# Side-chain replacements in a minibinder against ribosome-binding factor A

The target is ribosome-binding factor A from a Gammaproteobacteria bacterium.

Target sequence: MSSIHLNQIRPDSSSNRTRKVGSVVHQALSQILQTSISDPRISRTTITEVELSKDMKHARVFLTSTESRDVLQASVDHLNRAKSYIRHCLSDHLELKYTPALRFFADDLPSRSARVLQLIDETAKLSK

Starting binder: SRRARRRKLRAMAEELKQMRYRSQAPLLREIKRVLGREAALAVARDVYAGEPEWLREMERMLAQ

Here is the predicted structure of the unmutated complex.
Amino acid sequence: MSSIHLNQIRPDSSSNRTRKVGSVVHQALSQILQTSISDPRISRTTITEVELSKDMKHARVFLTSTESRDVLQASVDHLNRAKSYIRHCLSDHLELKYTPALRFFADDLPSRSARVLQLIDETAKLSK
Amino acid sequence: SRRARRRKLRAMAEELKQMRYRSQAPLLREIKRVLGREAALAVARDVYAGEPEWLREMERMLAQ
């Protein structure tokens, strides 16, 4: 049985349960993107992270690619346009009682972290 | 200068909104370390507007 029901995961805390369900969703979405979506740009993407909201009604899905940033963003935009279809595929894969609504993002963590750190430094200099 | 500071805090929030939750927490802690608790709380309130469970968690973290 490859399906996991949400009520079968016993929480020590809510964050442990959301992390475990997030991992299962991550694996299923990776398979769906490889097998059920016909856009070749999407077959070149990799899911780097799936984050479930605490109520598990929403999932934020982060993607990377070996393609340029512009091509990655176009793939993300395509996935967001198809998110209802992908959610349907996910519900068939996982037999979840409630399948989370999906949103897709380009994973650009290093440049965004660097930008935040730069802003912190700039703001500290204003105080002086 | 208060206006410039406020603009930079908003820019931090806009960057954080596009990041994973687990990447946001260390950066909020760095904002607190360098700029103080009130600056970090202001950023968190912007980032987690509409996500009250996460805001409460981050406020709790930043209060330490």
């Amino acid at each position: 049985m490859s399906s996991i029901h949400l009520n079968q995961i016993r929480p020590d805390s809510s964050s442990n349960r959301t992390r475990k369900v997030g991992s299962v969703v991550h694996q299923a979405l990776s398979q769906i993107l490889q097998t059920s979506i016909s856009d070749p740009r999407i077959s070149r993407t990799t899911i780097t992270e799936v984050e479930l909201s605490k109520d598990m009604k929403h999932a934020r899905v982060f993607l990377t690619s070996t393609e340029s940033r512009d091509v990655l963003q176009a793939s993300v935009d395509h996935l967001n346009r198809a998110k209802s279809y992908i959610r349907h595929c996910l519900s068939d894969h996982l037999e979840l009682k409630y399948t989370p609504a999906l949103r897709f993002f380009a994973d650009d963590l290093p440049s965004r972290s660097a930008r935040v750190l730069q802003l912190i430094d700039e703001t500290a200099k204003l105080s002086k | 200068s208060r206006r410039a500071r406020r603009r930079k805090l908003r820019a931090m929030a806009e960057e954080l909104k596009q990041m994973r939750y687990r990447s946001q927490a260390p950066l909020l802690r760095e904002i607190k370390r360098v700029l103080g608790r009130e600056a970090a709380l202001a950023v968190a309130r912007d980032v987690y507007a509409g996500e009250p469970e996460w805001l409460r968690e981050m406020e709790r973290m930043l209060a330490q």

Nothing here is measured: all structures and effects on binding are computed predictions.

## Ala11→Val and Glu30→Ala

Problem: Would these binder replacements likely compromise its hold on the target?

Solution: Unlikely; the predicted hold stays about the same. Val11 rests against target Leu119, as alanine does. Ala30 only grazes target Leu117 and Ile120, suggesting that glutamate's packing against Ile120 contributes little. The starting binder remains the template, the best design so far.

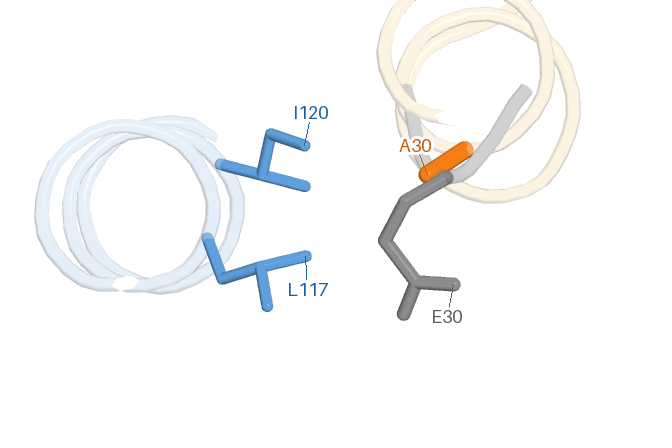
Glu30→Ala near Leu117 and Ile120, with the old side chain gray, the new one orange and target residues blue. Dashes in these pictures mark polar contacts in a single prediction; the discussion ignores those that don't recur across predictions.

## Gln18→Val, Arg20→Phe and Leu27→Thr

Problem: Would dropping this candidate mean missing a better binder?

Solution: No, drop it; predicted binding declines sharply. No reliable pose emerges. Phenylalanine cannot reproduce Arg20's salt bridges to target Glu49 and Asp107, and threonine offers less nonpolar surface to target Val116 and Leu117. Either could matter, as could shortening Gln18 beside target Arg112.

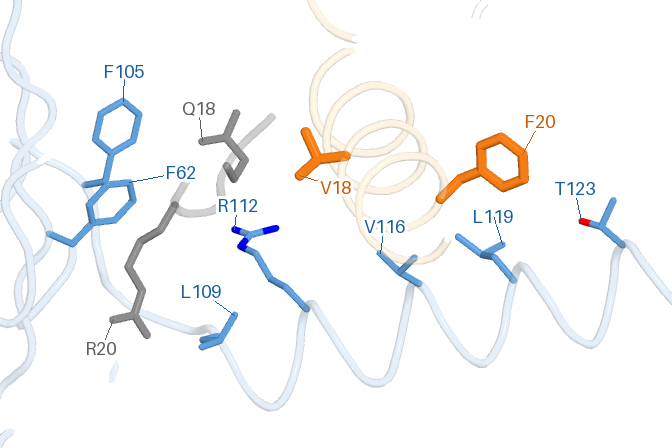
Arg20→Phe and Gln18→Val laid onto the template's pose, near target Phe62, Phe105 and Arg112.

## Tyr21→Phe and Leu27→Glu

Problem: Is this pair likely to hurt the interaction?

Solution: Yes, it likely hurts badly. The model finds no convincing placement. Glu27 would put a charge against nonpolar target Val116 and Leu117, a plausible cause, although Tyr21 also loses its hydroxyl near target Glu51 and Arg60.

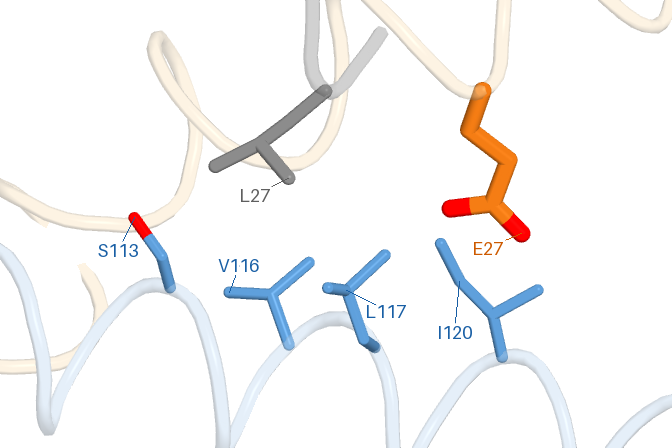
Leu27→Glu laid onto the template's pose, near target Ser113, Val116, Leu117 and Ile120.

## Leu27→Ile and Leu35→Tyr

Problem: Would these replacements likely weaken the binder's hold?

Solution: Yes, the predicted hold is far weaker. Ile27 keeps target Val116 but loses Ser113 and Leu117, perhaps because it branches close to the backbone. Tyr35 retains leucine's packing and adds hydrogen bonds to the backbone of target Ile120 and Ala124, without rescuing the candidate.

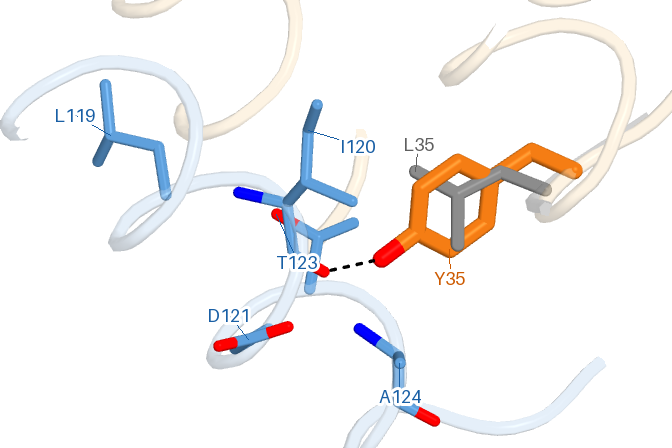
Leu35→Tyr beside target Ile120, Thr123 and Ala124.

## Gln18→Glu and Met19→Tyr

Problem: I'm tempted to drop this pair. Would I miss a better binder?

Solution: No; predicted binding falls steeply. The pose is uncertain. The template's flexible Met19 lies against target Leu109, Arg112 and Ser113, where a rigid ring may fit poorly, though the new charge at 18 could also be responsible.

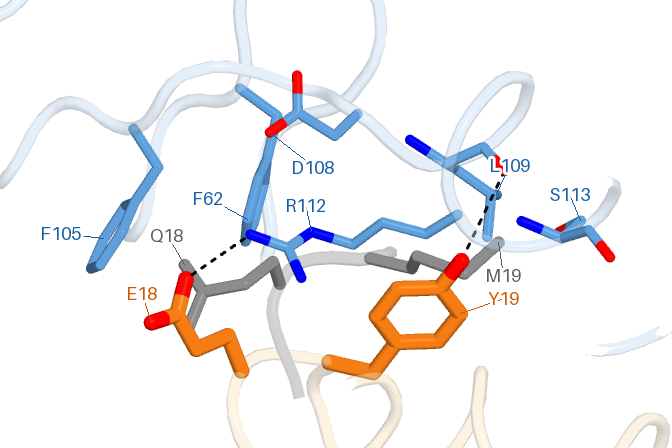
Met19→Tyr and Gln18→Glu near target Phe105, Leu109, Arg112 and Ser113.

## Arg20→His and Leu27→Phe

Problem: Could you tell me whether this pair is likely to hurt the interaction?

Solution: No, it is predicted to help. His20 gives up arginine's salt bridges but still packs against target Glu49 and Phe62, and hydrogen-bonds to Asp107. Phe27 meets target Ser113, Val116 and Leu117, as leucine does, and may cover them more fully. Neither replacement is isolated. This candidate becomes the template.

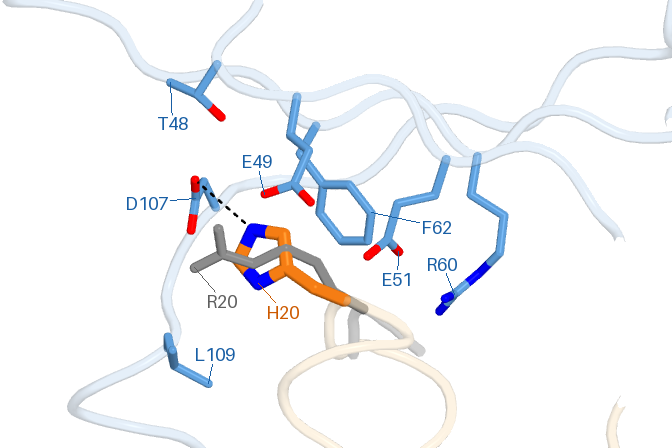
Arg20→His among target Glu49, Phe62 and Asp107.

## Val34→Tyr and Trp54→Tyr

Problem: Would these tyrosines likely compromise the hold?

Solution: Unlikely; the hold probably stays about the same. Tyr34 keeps valine's contact with target Ile120, while Tyr54 keeps target Lys54 and adds Ser53. Both positions seem tolerant, and the template stands.

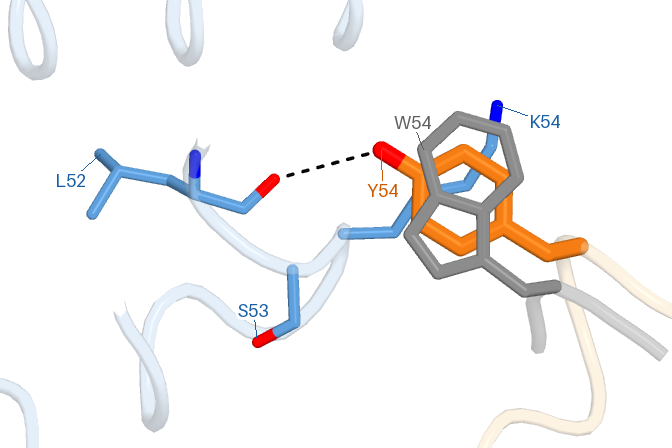
Trp54→Tyr beside target Leu52, Ser53 and Lys54.

## Glu14→Arg and Lys17→Asp

Problem: Would discarding this candidate mean missing a better binder?

Solution: Yes, keep it; predicted binding improves. Asp17 retains the backbone hydrogen bond to target Arg60 and adds a salt bridge to Arg103. An acid plausibly suits these arginines better than lysine does. Position 14 has no lasting target contact before or after, though it could contribute indirectly. Both replacements enter the template.

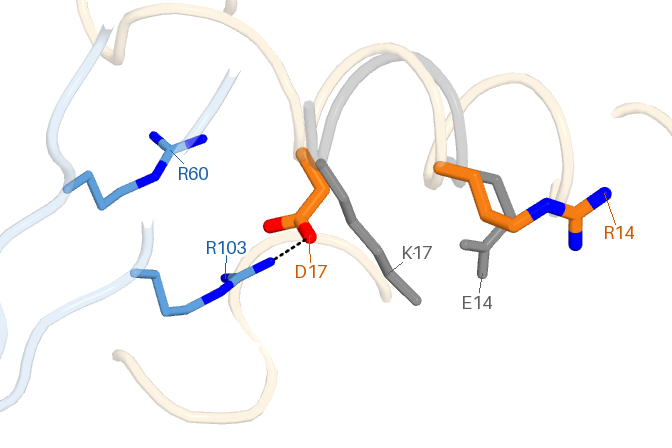
Lys17→Asp and Glu14→Arg, with target Arg60 and Arg103.

## Ser1→Asp and Tyr21→Pro

Problem: Is this pair likely to harm the interaction?

Solution: Yes, the predicted harm is large. Proline has no backbone NH to donate, and position 21's hydrogen bond to target Glu51 disappears. The backbone bonds from binder Asp17 and Met19 to target Arg60 go too, suggesting a disturbed loop. Asp1 merely brushes target Leu126.

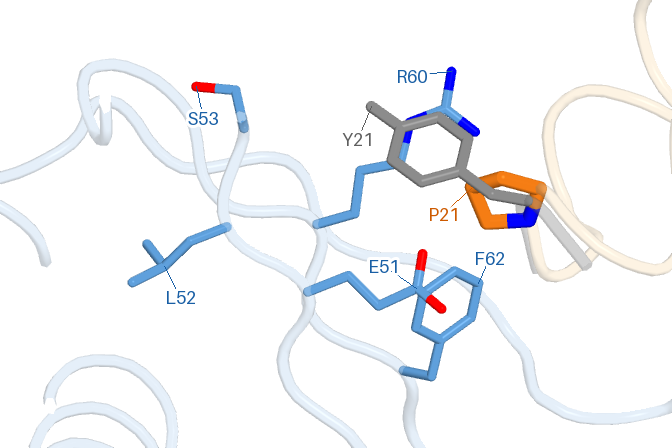
Tyr21→Pro beside target Glu51 and Arg60.

## Gln18→Glu and Glu51→Asn

Problem: Would these binder replacements likely loosen its hold?

Solution: Yes, the predicted hold loosens greatly. No dependable pose results. In the template, the binder's Glu51 hardly reaches target Ser53, whereas Gln18 lies against target Phe105 and Arg112. Glu18 again accompanies a large decline, suggesting that charge is unwelcome here despite the nearby arginine.

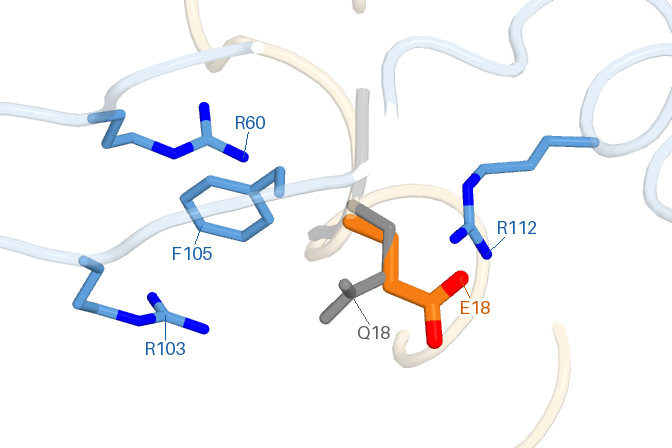
Gln18→Glu laid onto the template's pose, near target Phe105 and Arg112.

## Met12→Ile and Tyr21→Leu

Problem: If I drop this candidate, do I miss a better binder?

Solution: No, drop it; it is expected to bind far worse. Ile12 keeps target Leu119 and Ile120 but loses Thr123. Leu21 preserves the backbone bond to target Glu51 but loses the ring's packing against Glu51 and Arg60. Both positions may need the longer reach of their original side chains.

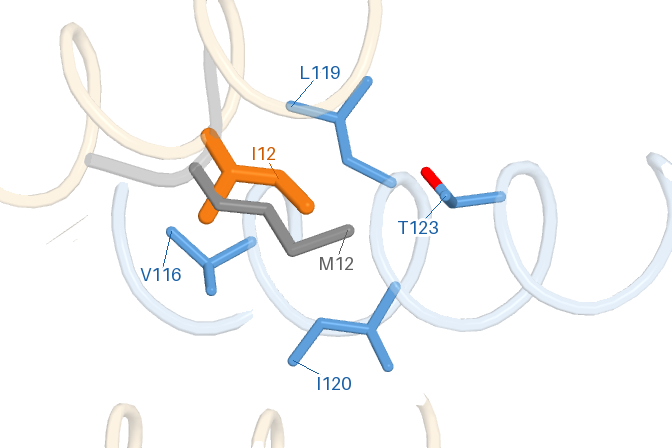
Met12→Ile near target Leu119, Ile120 and Thr123.

## Tyr21→Arg, Ile31→Val and Glu53→Gly

Problem: Are these replacements likely to hurt the interaction?

Solution: Yes, they likely hurt severely. The pose shifts, and Arg21 sits near target Arg60, where like charges probably repel. Val31 loses target Ile120, Gly53 loses target Lys54, and binder Asp17's salt bridge to target Arg103 breaks.

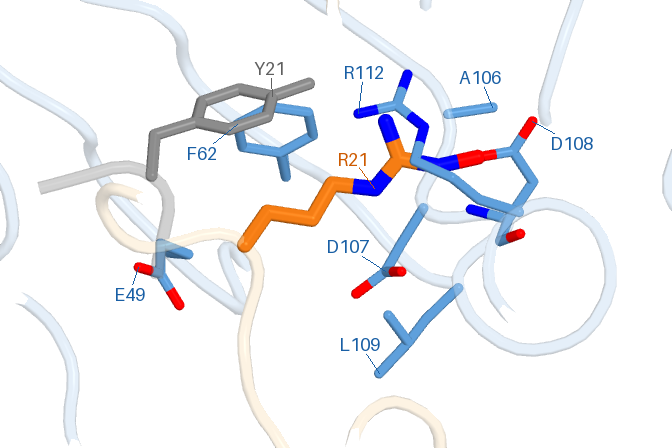
Tyr21→Arg, with the old binder laid onto the new pose, near target Glu49, Phe62 and Asp107.

## Gln18→Met and Met19→Phe

Problem: Would this pair likely compromise the hold?

Solution: Yes, the predicted hold is much weaker. Met18 keeps target Phe105 and Arg112, and Phe19 even adds target Ser113 and Val116, while binder His20 loses its bond to target Asp107. The contacts do not explain so large a decline.

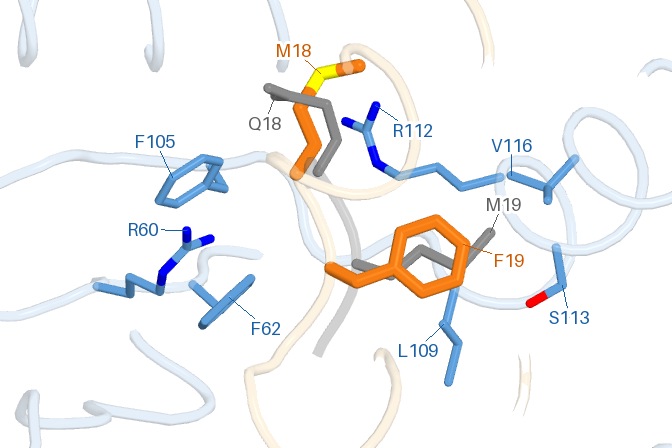
Met19→Phe and Gln18→Met near target Phe105, Leu109, Arg112 and Val116.

## Lys8→Leu, Ala11→Glu and Trp54→Arg

Problem: I'm tempted to drop this candidate. Would I miss a better binder?

Solution: Yes, keep it; it is predicted to bind better. Leu8 loses lysine's salt bridge to target Glu122 but still packs against Glu122, Thr123 and Leu126. Glu11 keeps target Leu119 and gains a salt bridge to Arg115. Arg54 loses target Lys54. Nonpolar packing and charge pairing may explain the gain, but the three replacements are not separated. All enter the template.

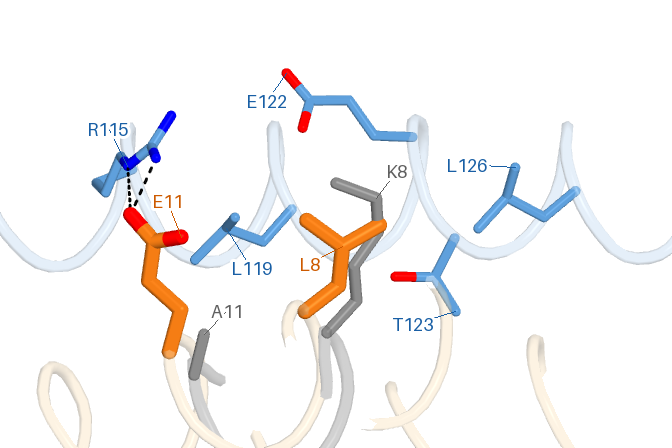
Lys8→Leu and Ala11→Glu beside target Arg115, Leu119, Glu122 and Leu126.

## Asp17→Glu, Gln18→Phe and Phe27→Ser

Problem: Could you tell me whether these replacements likely hurt the interaction?

Solution: Yes, predicted binding suffers greatly. Glu17 keeps the charge but loses aspartate's salt bridges to target Arg60 and Arg103, suggesting that length matters. Small, polar Ser27 gives up the ring's packing and only skims target Val116. Phe18 retains glutamine's partners.

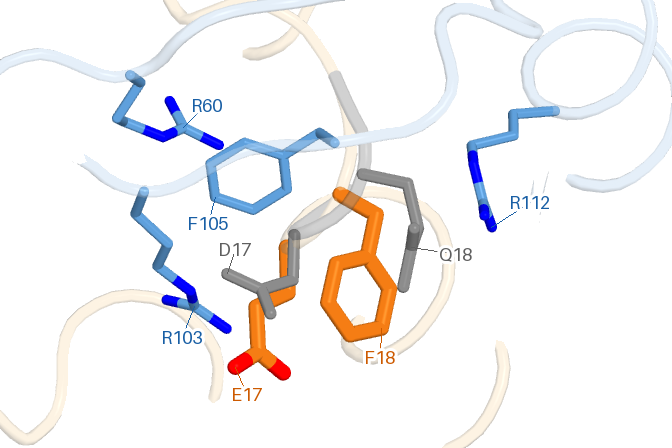
Gln18→Phe and Asp17→Glu near target Arg60, Arg103, Phe105 and Arg112.

## Leu8→Lys, Asp17→Leu and Glu51→Ile

Problem: Would these binder replacements likely compromise its hold?

Solution: Yes, the predicted loss is large. The model settles on no trustworthy pose. Lys8 is tolerated in earlier templates, so suspicion falls on Leu17, which cannot form salt bridges with target Arg60 and Arg103, or Ile51, which replaces a glutamate resting against target His58.

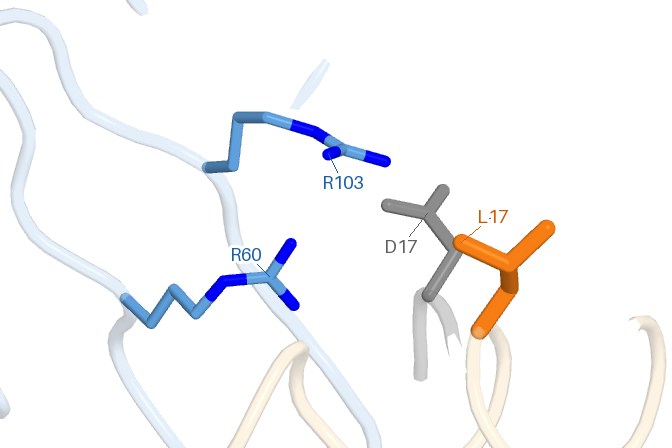
Asp17→Leu laid onto the template's pose, beside target Arg60 and Arg103.

## What this target wants from a binder

The best design carries Lys8→Leu, Ala11→Glu, Glu14→Arg, Lys17→Asp, Arg20→His, Leu27→Phe and Trp54→Arg. It is predicted to bind far better than the starting binder, with a confidently modelled interface.

Final binder: SRRARRRLLREMARELDQMHYRSQAPFLREIKRVLGREAALAVARDVYAGEPERLREMERMLAQ

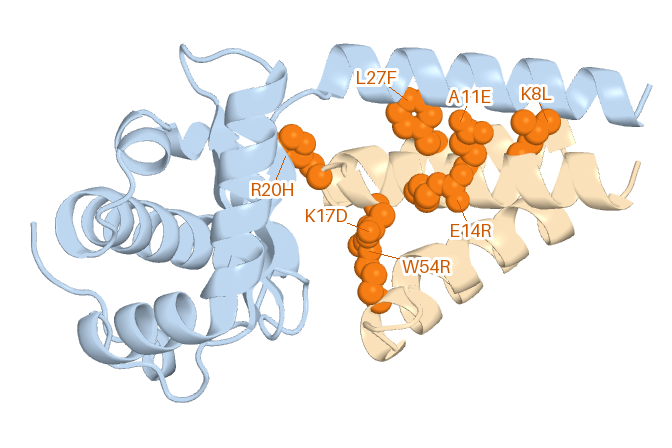
The whole final complex, with the target pale blue, the binder pale orange and side chains that differ from the start as orange spheres.

Along the target helix from Leu109 to Leu126, the predictions favor nonpolar binder side chains: Leu8, Met12, Met19, Phe27, Ile31 and Leu35. They also favor acids facing arginines, with binder Glu11 at target Arg115, Glu15 at Arg112, and the short Asp17 at Arg60 and Arg103.

At the target's strands, the favored designs keep backbone hydrogen bonds from binder positions 17 and 19 to target Arg60, and from 21 to target Glu51. Binder Tyr21 adds ring packing there, and compact, polar His20 meets target Glu49 and Phe62. Binder positions 30, 34 and 54 appear more forgiving.

The predictions argue against replacing binder Gln18 or Tyr21, placing a ring at 19, or making 27 small, charged or branched near the backbone. Because every candidate combines replacements, these preferences for individual positions remain inferences.